# Binding ribonuclease VapC with a minibinder

The target is ribonuclease VapC: MMVVDTSVWIDYVNGVRTAQTDILDRELKQDRVVTGDLIIVEFLQGFRDNKQFQQARRLMDSLEYYDFIGKDMAIKAAQNFRLLRKKGVTIHKTIDVLIATFCIEHGFGLLHNDKEYEQMEKILGLRVRR

The starting binder is: MDERKFDRALYLTRLSVAQKPYDPELAKRLSELIDKLEENPGDEEALKEFIEVGKKIAPQMDPDLREWMESLLKEIE

Predicted structure:
Amino acid sequence: MMVVDTSVWIDYVNGVRTAQTDILDRELKQDRVVTGDLIIVEFLQGFRDNKQFQQARRLMDSLEYYDFIGKDMAIKAAQNFRLLRKKGVTIHKTIDVLIATFCIEHGFGLLHNDKEYEQMEKILGLRVRR
Amino acid sequence: MDERKFDRALYLTRLSVAQKPYDPELAKRLSELIDKLEENPGDEEALKEFIEVGKKIAPQMDPDLREWMESLLKEIE
């Protein structure tokens, strides 16, 4: 089971062919992709056309859903932020650490195209899908 | 097939057919049928034609996509 970062979702639905979008296509067909509140907000807010929005919403509704945000997850993410900072890693987006923390706590892989997650793999034990 | 998996399959079919220059009449009709099935999942005539058009377009697909498409059509038939 894996979580897919929003930038890979956007590339996928726009027909952009990358190593990451090819992995996503395979895992969707094999029912091995999960989604959550943070991904849904970032992904769906970008659709200006109502028909495209509803189609993308149906895609998100077809996946196993998790609440990524919550008190326990927020505290764990804050601890992971502190550890990353102690190790000299600069994180530009808080949401990335929340997503990574959720993946670690549930034993999910993460499919992404952002170098910051590579540091979280090394320091936090995030499983990155390649 | 459950409703969620079917909805995902419709989306994946639409996206896959849009990525290459398949037979334009078959691709257009398949897209129209997907629209009908998204609005009315109980449209038995649209589902039957989706299967028929899907069988006609599947031979034009790359091997992995074709295998997936043929498996989908068999499951919903």
């Amino acid at each position: 089971m894996m979580v897919v970062d929003t930038s890979v979702w956007i590339d996928y639905v726009n027909g952009v062919r990358t190593a990451q979008t090819d992995i996503l296509d395979r895992e969707l067909k094999q029912d091995r992709v999960v989604t959550g509140d943070l991904i849904i907000v970032e992904f769906l807010q970008g659709f200006r056309d109502n028909k495209q929005f509803q189609q993308a919403r149906r895609l998100m509704d077809s996946l196993e859903y998790y609440d990524f945000i919550g008190k326990d997850m927020a505290i764990k993410a804050a601890q992971n932020f502190r550890l990353l900072r102690k190790k000299g890693v600069t994180i530009h987006k808080t949401i990335d650490v929340l997503i990574a923390t959720f993946c670690i706590e549930h034993g999910f892989g993460l499919l992404h195209n952002d170098k910051e997650y590579e540091q979280m793999e090394k320091i936090l034990g995030l499983r990155v899908r390649r | 097939m459950d409703e969620r998996k079917f909805d995902r399959a419709l989306y994946l079919t639409r996206l896959s057919v849009a990525q290459k220059p398949y037979d334009p009449e078959l691709a257009k009709r398949l897209s129209e049928l997907i629209d009908k099935l998204e609005e009315n999942p109980g449209d038995e005539e649209a589902l039957k034609e989706f299967i028929e058009v899907g069988k006609k377009i599947a031979p034009q697909m790359d091997p992995d996509l074709r295998e997936w498409m043929e498996s989908l059509l068999k499951e919903i038939e």

All structures and binding effects here are inferred by computation rather than observed.

## Helix 1 and its supporting helices

Problem: Binder R8 forms a salt bridge with target D31 and hydrogen bonds to the backbone of target L28 and S62. Binder Y11 rests on target V13, Q55 and L59, binder R14 on target Q55, and binder W68 on target K29. If I introduce R8N, Y11H, R14Y and W68Y into the binder, does binding go down?

Solution: Yes, predicted binding drops sharply. No reliable binding pose emerges, and no single substitution can be blamed.

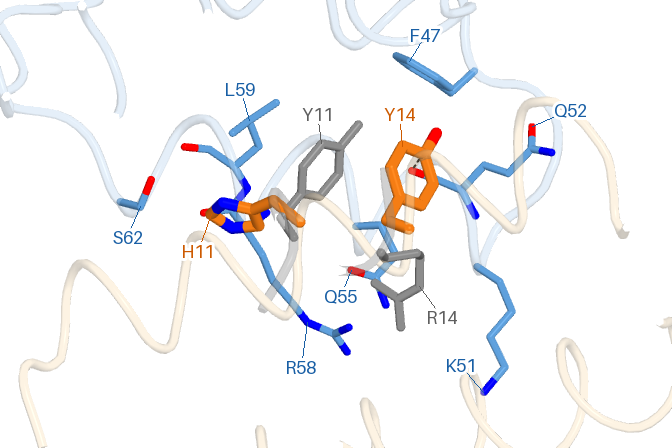
Y11H and R14Y near target Q55 and L59, with old side chains gray, new ones orange and target residues blue. Only one of the repeated predictions is pictured each time, with dashes for its possible hydrogen bonds; a bond that most other predictions lack is treated as absent in the text.

Problem: What is the likely effect of R8Y alone, which replaces the partner of target D31?

Solution: Likely a large loss in predicted binding, with no convincing pose. Tyrosine lacks arginine's charge and multiple hydrogen-bond donors, which probably anchor the binder here.

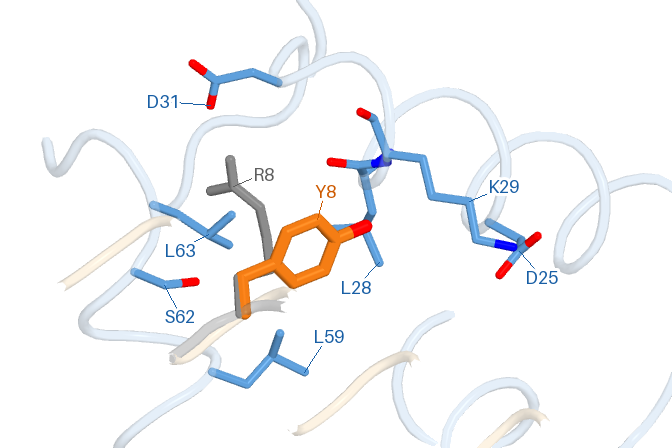
R8Y overlaid on the earlier pose, near target L28, D31 and S62.

Problem: Binder D35 pairs with target K51, while binder L65 grazes target K29. Is the mutant combining D35W and L65Y with R8H and W68E worth pursuing?

Solution: No, it is predicted to bind far worse and has no dependable pose. Losing R8 may be enough to explain this.

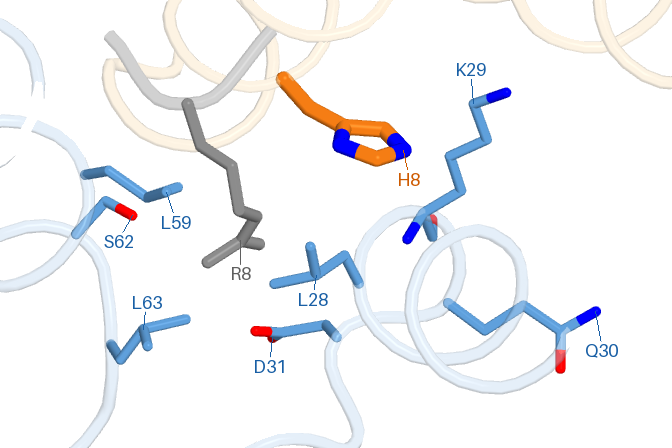
R8H overlaid on the earlier pose, near target D31 and S62.

Problem: R8Y, Y11F, R14Q and D35Y alter partners of target D31, V13, Q55 and K51. Is this set affinity-enhancing, affinity-reducing or affinity-neutral?

Solution: Strongly affinity-reducing, as modelled, with placement uncertain. Since R8Y is damaging alone, this says little about its companions.

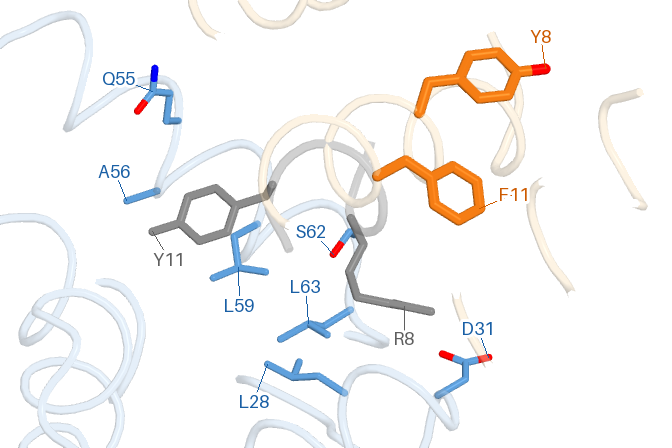
R8Y and Y11F overlaid on the earlier pose, near target D31, Q55 and L59.

## Around target Y12 and L28

Problem: Binder L12 lies against target Y12, L28 and K29, and binder L15 against target Y12 and V13. Binder Q19 and L65 skim target G15 and K29, respectively. How would you describe the impact of L12E, L15I, Q19R and L65N?

Solution: Very negative, the prediction suggests. Binder E12 keeps only target L28, while binder I15 keeps both partners. Binder R19 pairs with target D22 but approaches positive target R17, and binder N65 hydrogen bonds to target K29. These polar gains may not repay putting a charge against a hydrophobic patch.

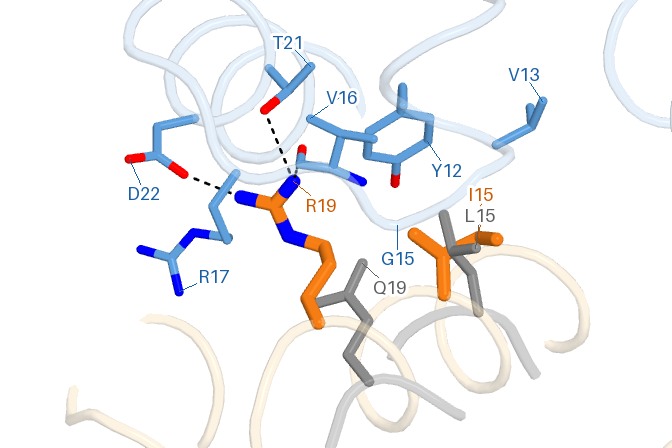
Q19R and L15I near target Y12, V13, R17 and D22.

Problem: Binder E38 leans on target R58. If I introduce E38Y with R8Q, D35Y and L65H, also changing the partners of target D31, K51 and K29, does binding go down?

Solution: Yes, computed binding falls steeply, leaving no clear pose. Removing the charged partners of target D31 and K51 is a plausible cause.

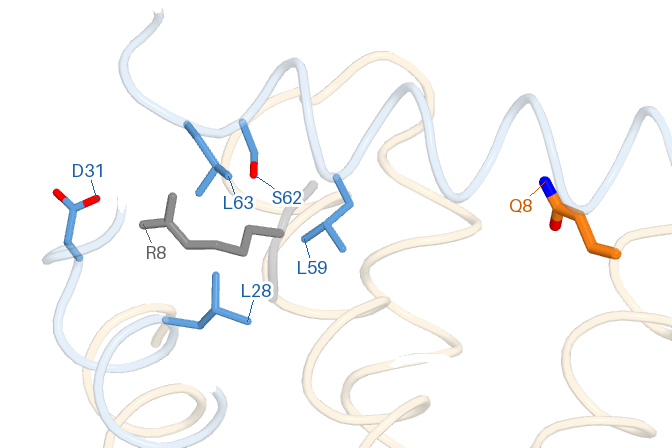
R8Q overlaid on the earlier pose, near target L28, D31 and S62.

Problem: What is the likely effect of L12I, at the leucine touching target Y12, L28 and K29?

Solution: Likely a gain in predicted binding, and this mutant becomes the running best. Binder I12 keeps target L28 and K29 but leaves target Y12, and binder R8 stops packing against target S62. The contacts do not explain the gain.

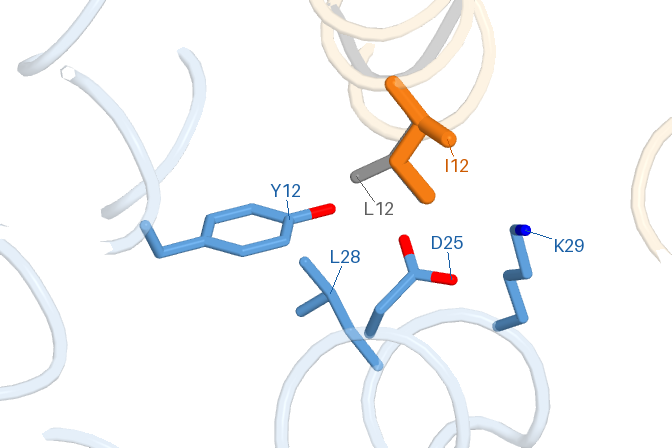
L12I near target Y12, L28 and K29.

Problem: Binder R8, I12, L15 and E38 meet target D31, L28, V13 and R58, respectively. Is the R8K, I12R, L15Q and E38K mutant worth pursuing?

Solution: No, it is expected to bind much worse and cannot be placed reliably. Lysine keeps a positive charge at position 8, but lost hydrophobic packing and repulsion from target R58 could both hurt.

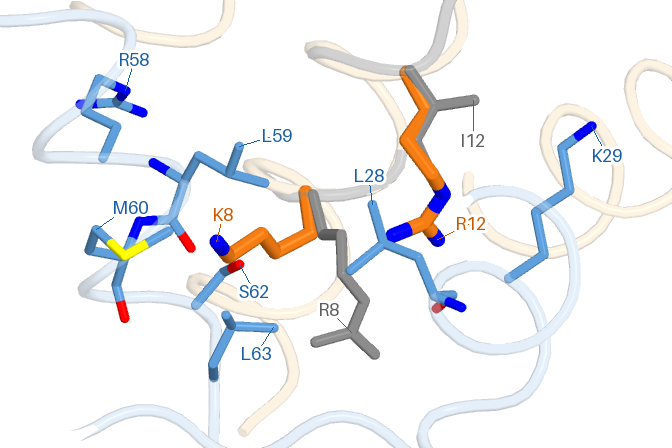
R8K and I12R overlaid on the earlier pose, near target L28, K29 and S62.

Problem: R8S, I12F, R14L and E38R replace partners of target D31, L28, Q55 and R58. Do they enhance affinity, reduce it or leave it alone?

Solution: They greatly reduce predicted affinity, and no trustworthy pose appears. Serine is probably too short to replace binder R8, though the other substitutions may contribute.

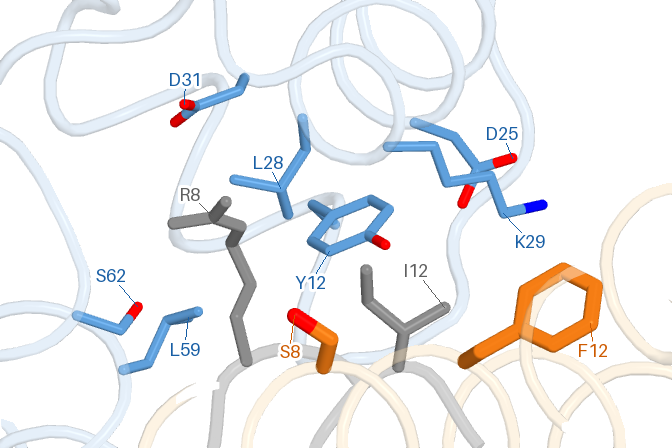
R8S and I12F overlaid on the earlier pose, near target Y12, L28 and D31.

## The polar rim and the central helix

Problem: Binder S16, K20 and D64 have no steady partners, and binder Q19 only brushes target Y12 and G15. How would you describe the impact of S16H, Q19N, K20N and D64E?

Solution: Positive for predicted binding, so all four enter the running best. Binder H16 hydrogen bonds to target D25, and binder E64 forms a salt bridge with target R26, while binder N19 and N20 make little or no contact. Longer side chains may help by reaching the rim, but none is tested alone.

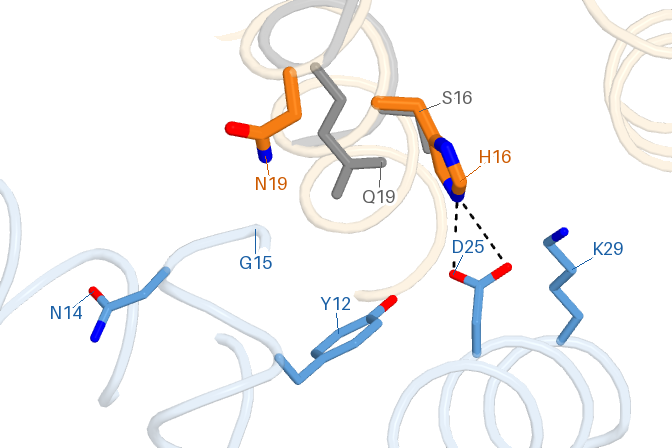
Q19N and S16H near target G15, D25 and K29.

Problem: Binder R8 and D35 pair with target D31 and K51, binder L15 covers target Y12 and V13, and binder L65 grazes target K29. If I introduce R8L, L15S, D35E and L65A, does binding go down?

Solution: Yes, modelled binding drops heavily. The binder shifts, placing its L8 on target Y12, V13 and L59, while its S15 and E35 lose their former partners. Without the arginine anchor, leucine may settle on a more hydrophobic surface.

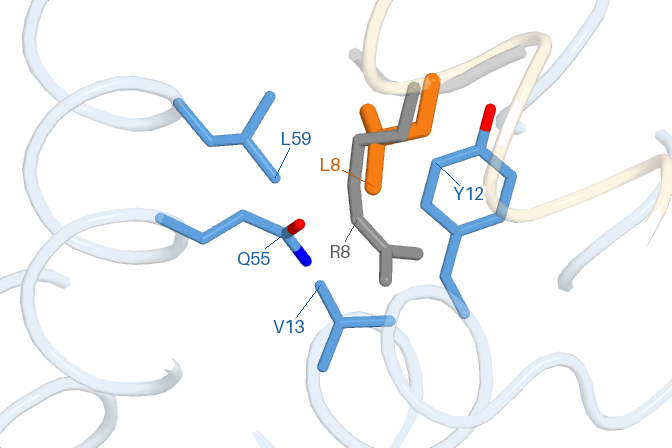
R8L near target Y12, V13 and L59, with the old binder overlaid on the new pose.

Problem: Binder D7 and R8 pair with target R58 and D31, while binder Y11 and W68 touch target L59 and K29. Is the D7Q, R8I, Y11F and W68Y mutant worth pursuing?

Solution: No, predicted binding is far weaker. The pose moves: binder I8 meets target Y12 and L59, binder F11 reaches target F47, and binder Q7 and Y68 lack steady contacts. Binder R4 takes over target D31, apparently without making up for the disruption.

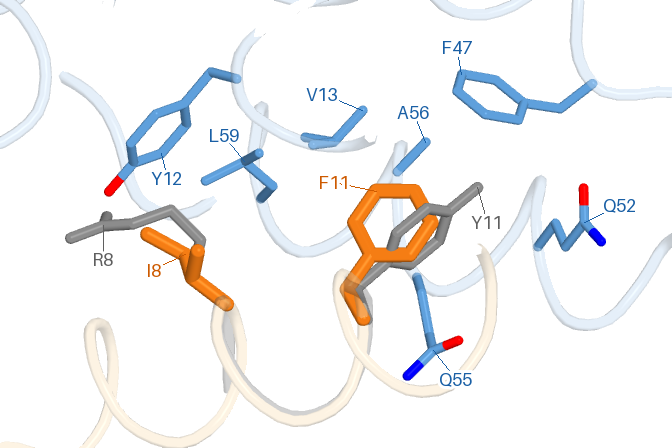
Y11F and R8I near target Y12, F47 and L59, with the old binder overlaid on the new pose.

## Target K29 and the binder's periphery

Problem: Binder L65 makes only glancing contact with target K29. Is L65D affinity-enhancing, affinity-reducing or affinity-neutral?

Solution: Affinity-neutral in the prediction, so it is not kept here. Binder D65 forms a salt bridge with target K29 but sits near negative target D25, so attraction and repulsion may cancel.

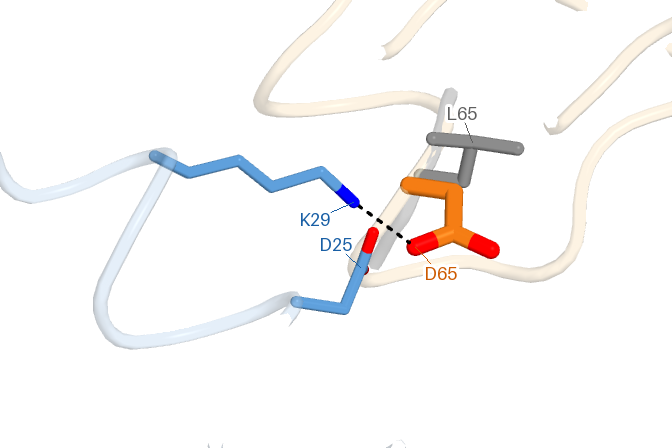
L65D near target D25 and K29.

Problem: Binder D23 lies in a loop with no steady target contact. How would you describe the impact of D23N?

Solution: Negligible for computed binding, and the running best stands. Binder N23 also has no partner, which probably explains the indifference.

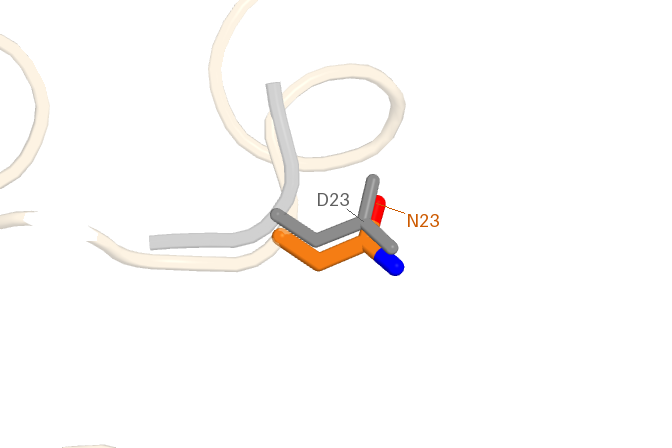
D23N, with no target residue close enough to draw.

Problem: Binder E3 and T13 lack steady partners, binder Y11 rests on target V13, Q55 and L59, and binder L65 skims target K29. If I introduce E3K, Y11F, T13I and L65D, does binding go down?

Solution: No, predicted binding goes up, and all four join the running best. Binder F11 keeps the same neighbours, binder K3 and I13 make no steady contact, and binder D65 again pairs with target K29 near target D25. Phenylalanine may suit the largely hydrophobic patch, but credit cannot be assigned, and L65D alone makes little difference.

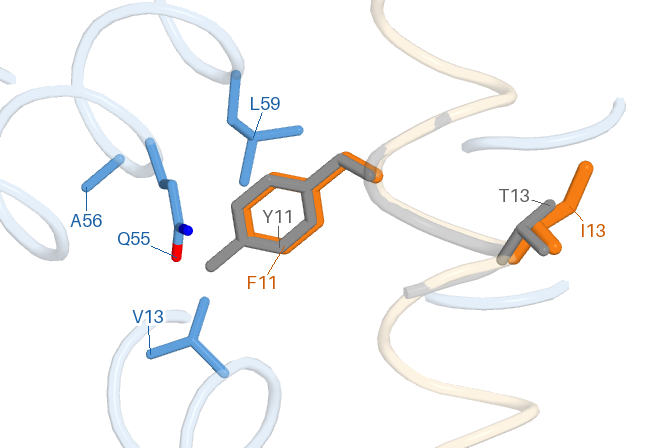
Y11F and T13I, shown with target V13, Q55 and L59.

Problem: Binder H16 bonds to target D25, binder E38 pairs with target R58, binder E64 now only brushes target R26, and binder W68 lies on target K29. What is the likely effect of H16Y, E38Y, E64W and W68Q?

Solution: Likely a large loss in predicted binding. Binder Y16 hydrogen bonds to target D25 and K29, and binder Q68 to target K29. However, binder I12 loses its packing, and the salt bridges from binder positions 35 and 38 disappear, which may outweigh the new bonds.

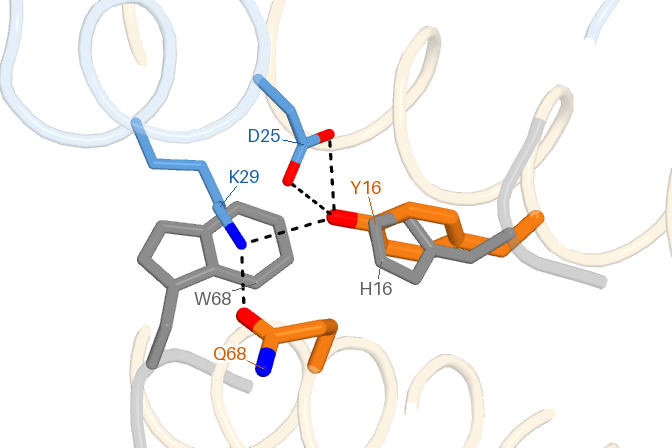
H16Y and W68Q near target D25 and K29.

## Along target Q55 to L63

Problem: Binder R4 touches target S62 and hydrogen bonds to the backbone of target L63. Is R4L worth pursuing?

Solution: Not for binding, which is predicted to stay about the same, so R4 remains. Binder L4 rests against target D61 and S62, suggesting that the backbone bond is dispensable.

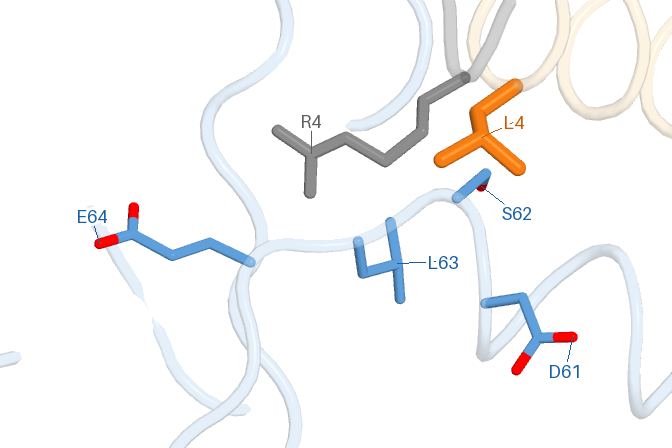
R4L near target D61, S62 and L63.

Problem: Does R4N, at that same contact with target S62 and L63, enhance affinity, reduce it or leave it alone?

Solution: It leaves modelled affinity about level and is not kept. Binder N4 still touches target S62, while binder R8 loses target L28 but retains its salt bridge. Position 4 appears tolerant.

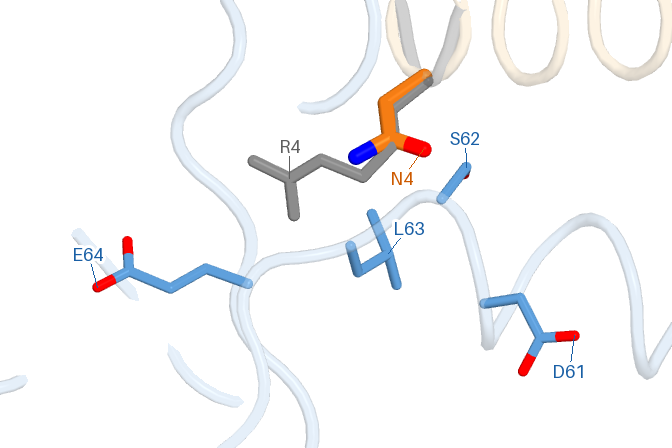
R4N near target S62 and L63.

Problem: Binder F11 covers target V13, Q55 and L59, binder E38 pairs with target R58, and binder D65 and W68 engage target K29. How would you describe the impact of F11L, E38D, D65V and W68R?

Solution: Strongly negative for expected binding, with no credible pose. Lost aromatic packing and a positive charge near target K29 may both contribute.

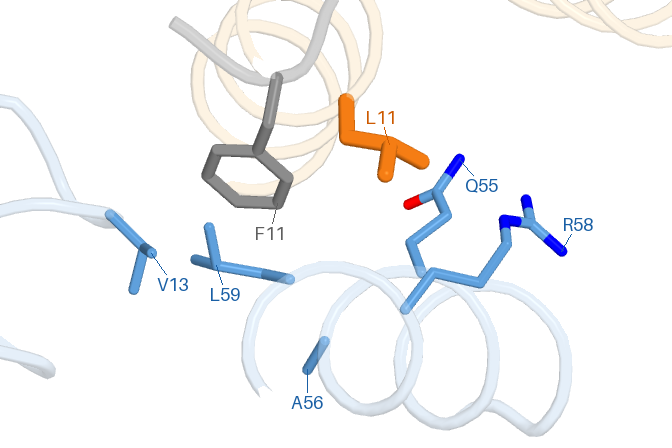
F11L near target V13, Q55 and L59.

## The whole interface

The best design overall carries E3K, Y11F, L12I, T13I, S16H, Q19N, K20N, D64E and L65D, and is predicted to bind far better than the start: MDKRKFDRALFIIRLHVANNPYDPELAKRLSELIDKLEENPGDEEALKEFIEVGKKIAPQMDPEDREWMESLLKEIE

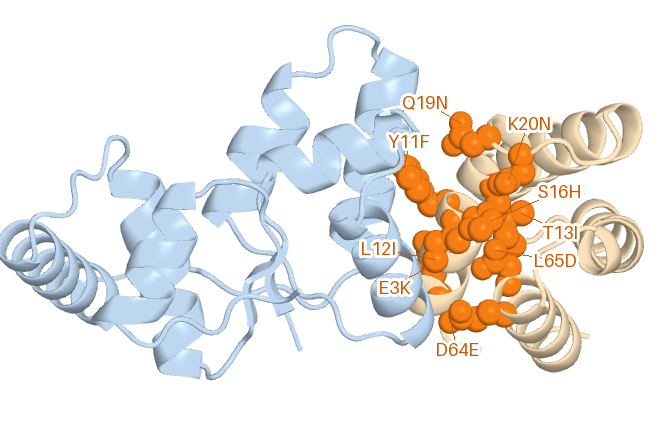
The final complex, with the target pale blue, the binder pale orange and side chains that differ from the start as orange spheres.

The predictions favor arginine at binder position 8, reaching target D31 and the nearby backbone. Every mutant replacing it fares far worse, although only R8Y is tested alone. They also favor a hydrophobic face on helix 1: an aromatic ring at 11 against target V13 and L59, isoleucine at 12 against target L28 and K29, and leucine at 15 against target Y12 and V13.

Around that face, the favored design sets binder H16 by target D25, binder D35 and E38 opposite target K51 and R58, and binder W68 on target K29, though support for these comes only from combined substitutions. Binder positions 4, 23 and 65 tolerate the single substitutions tried. The predictions argue against replacing binder R8, making the hydrophobic face polar, or trading its packing for extra hydrogen bonds at the rim.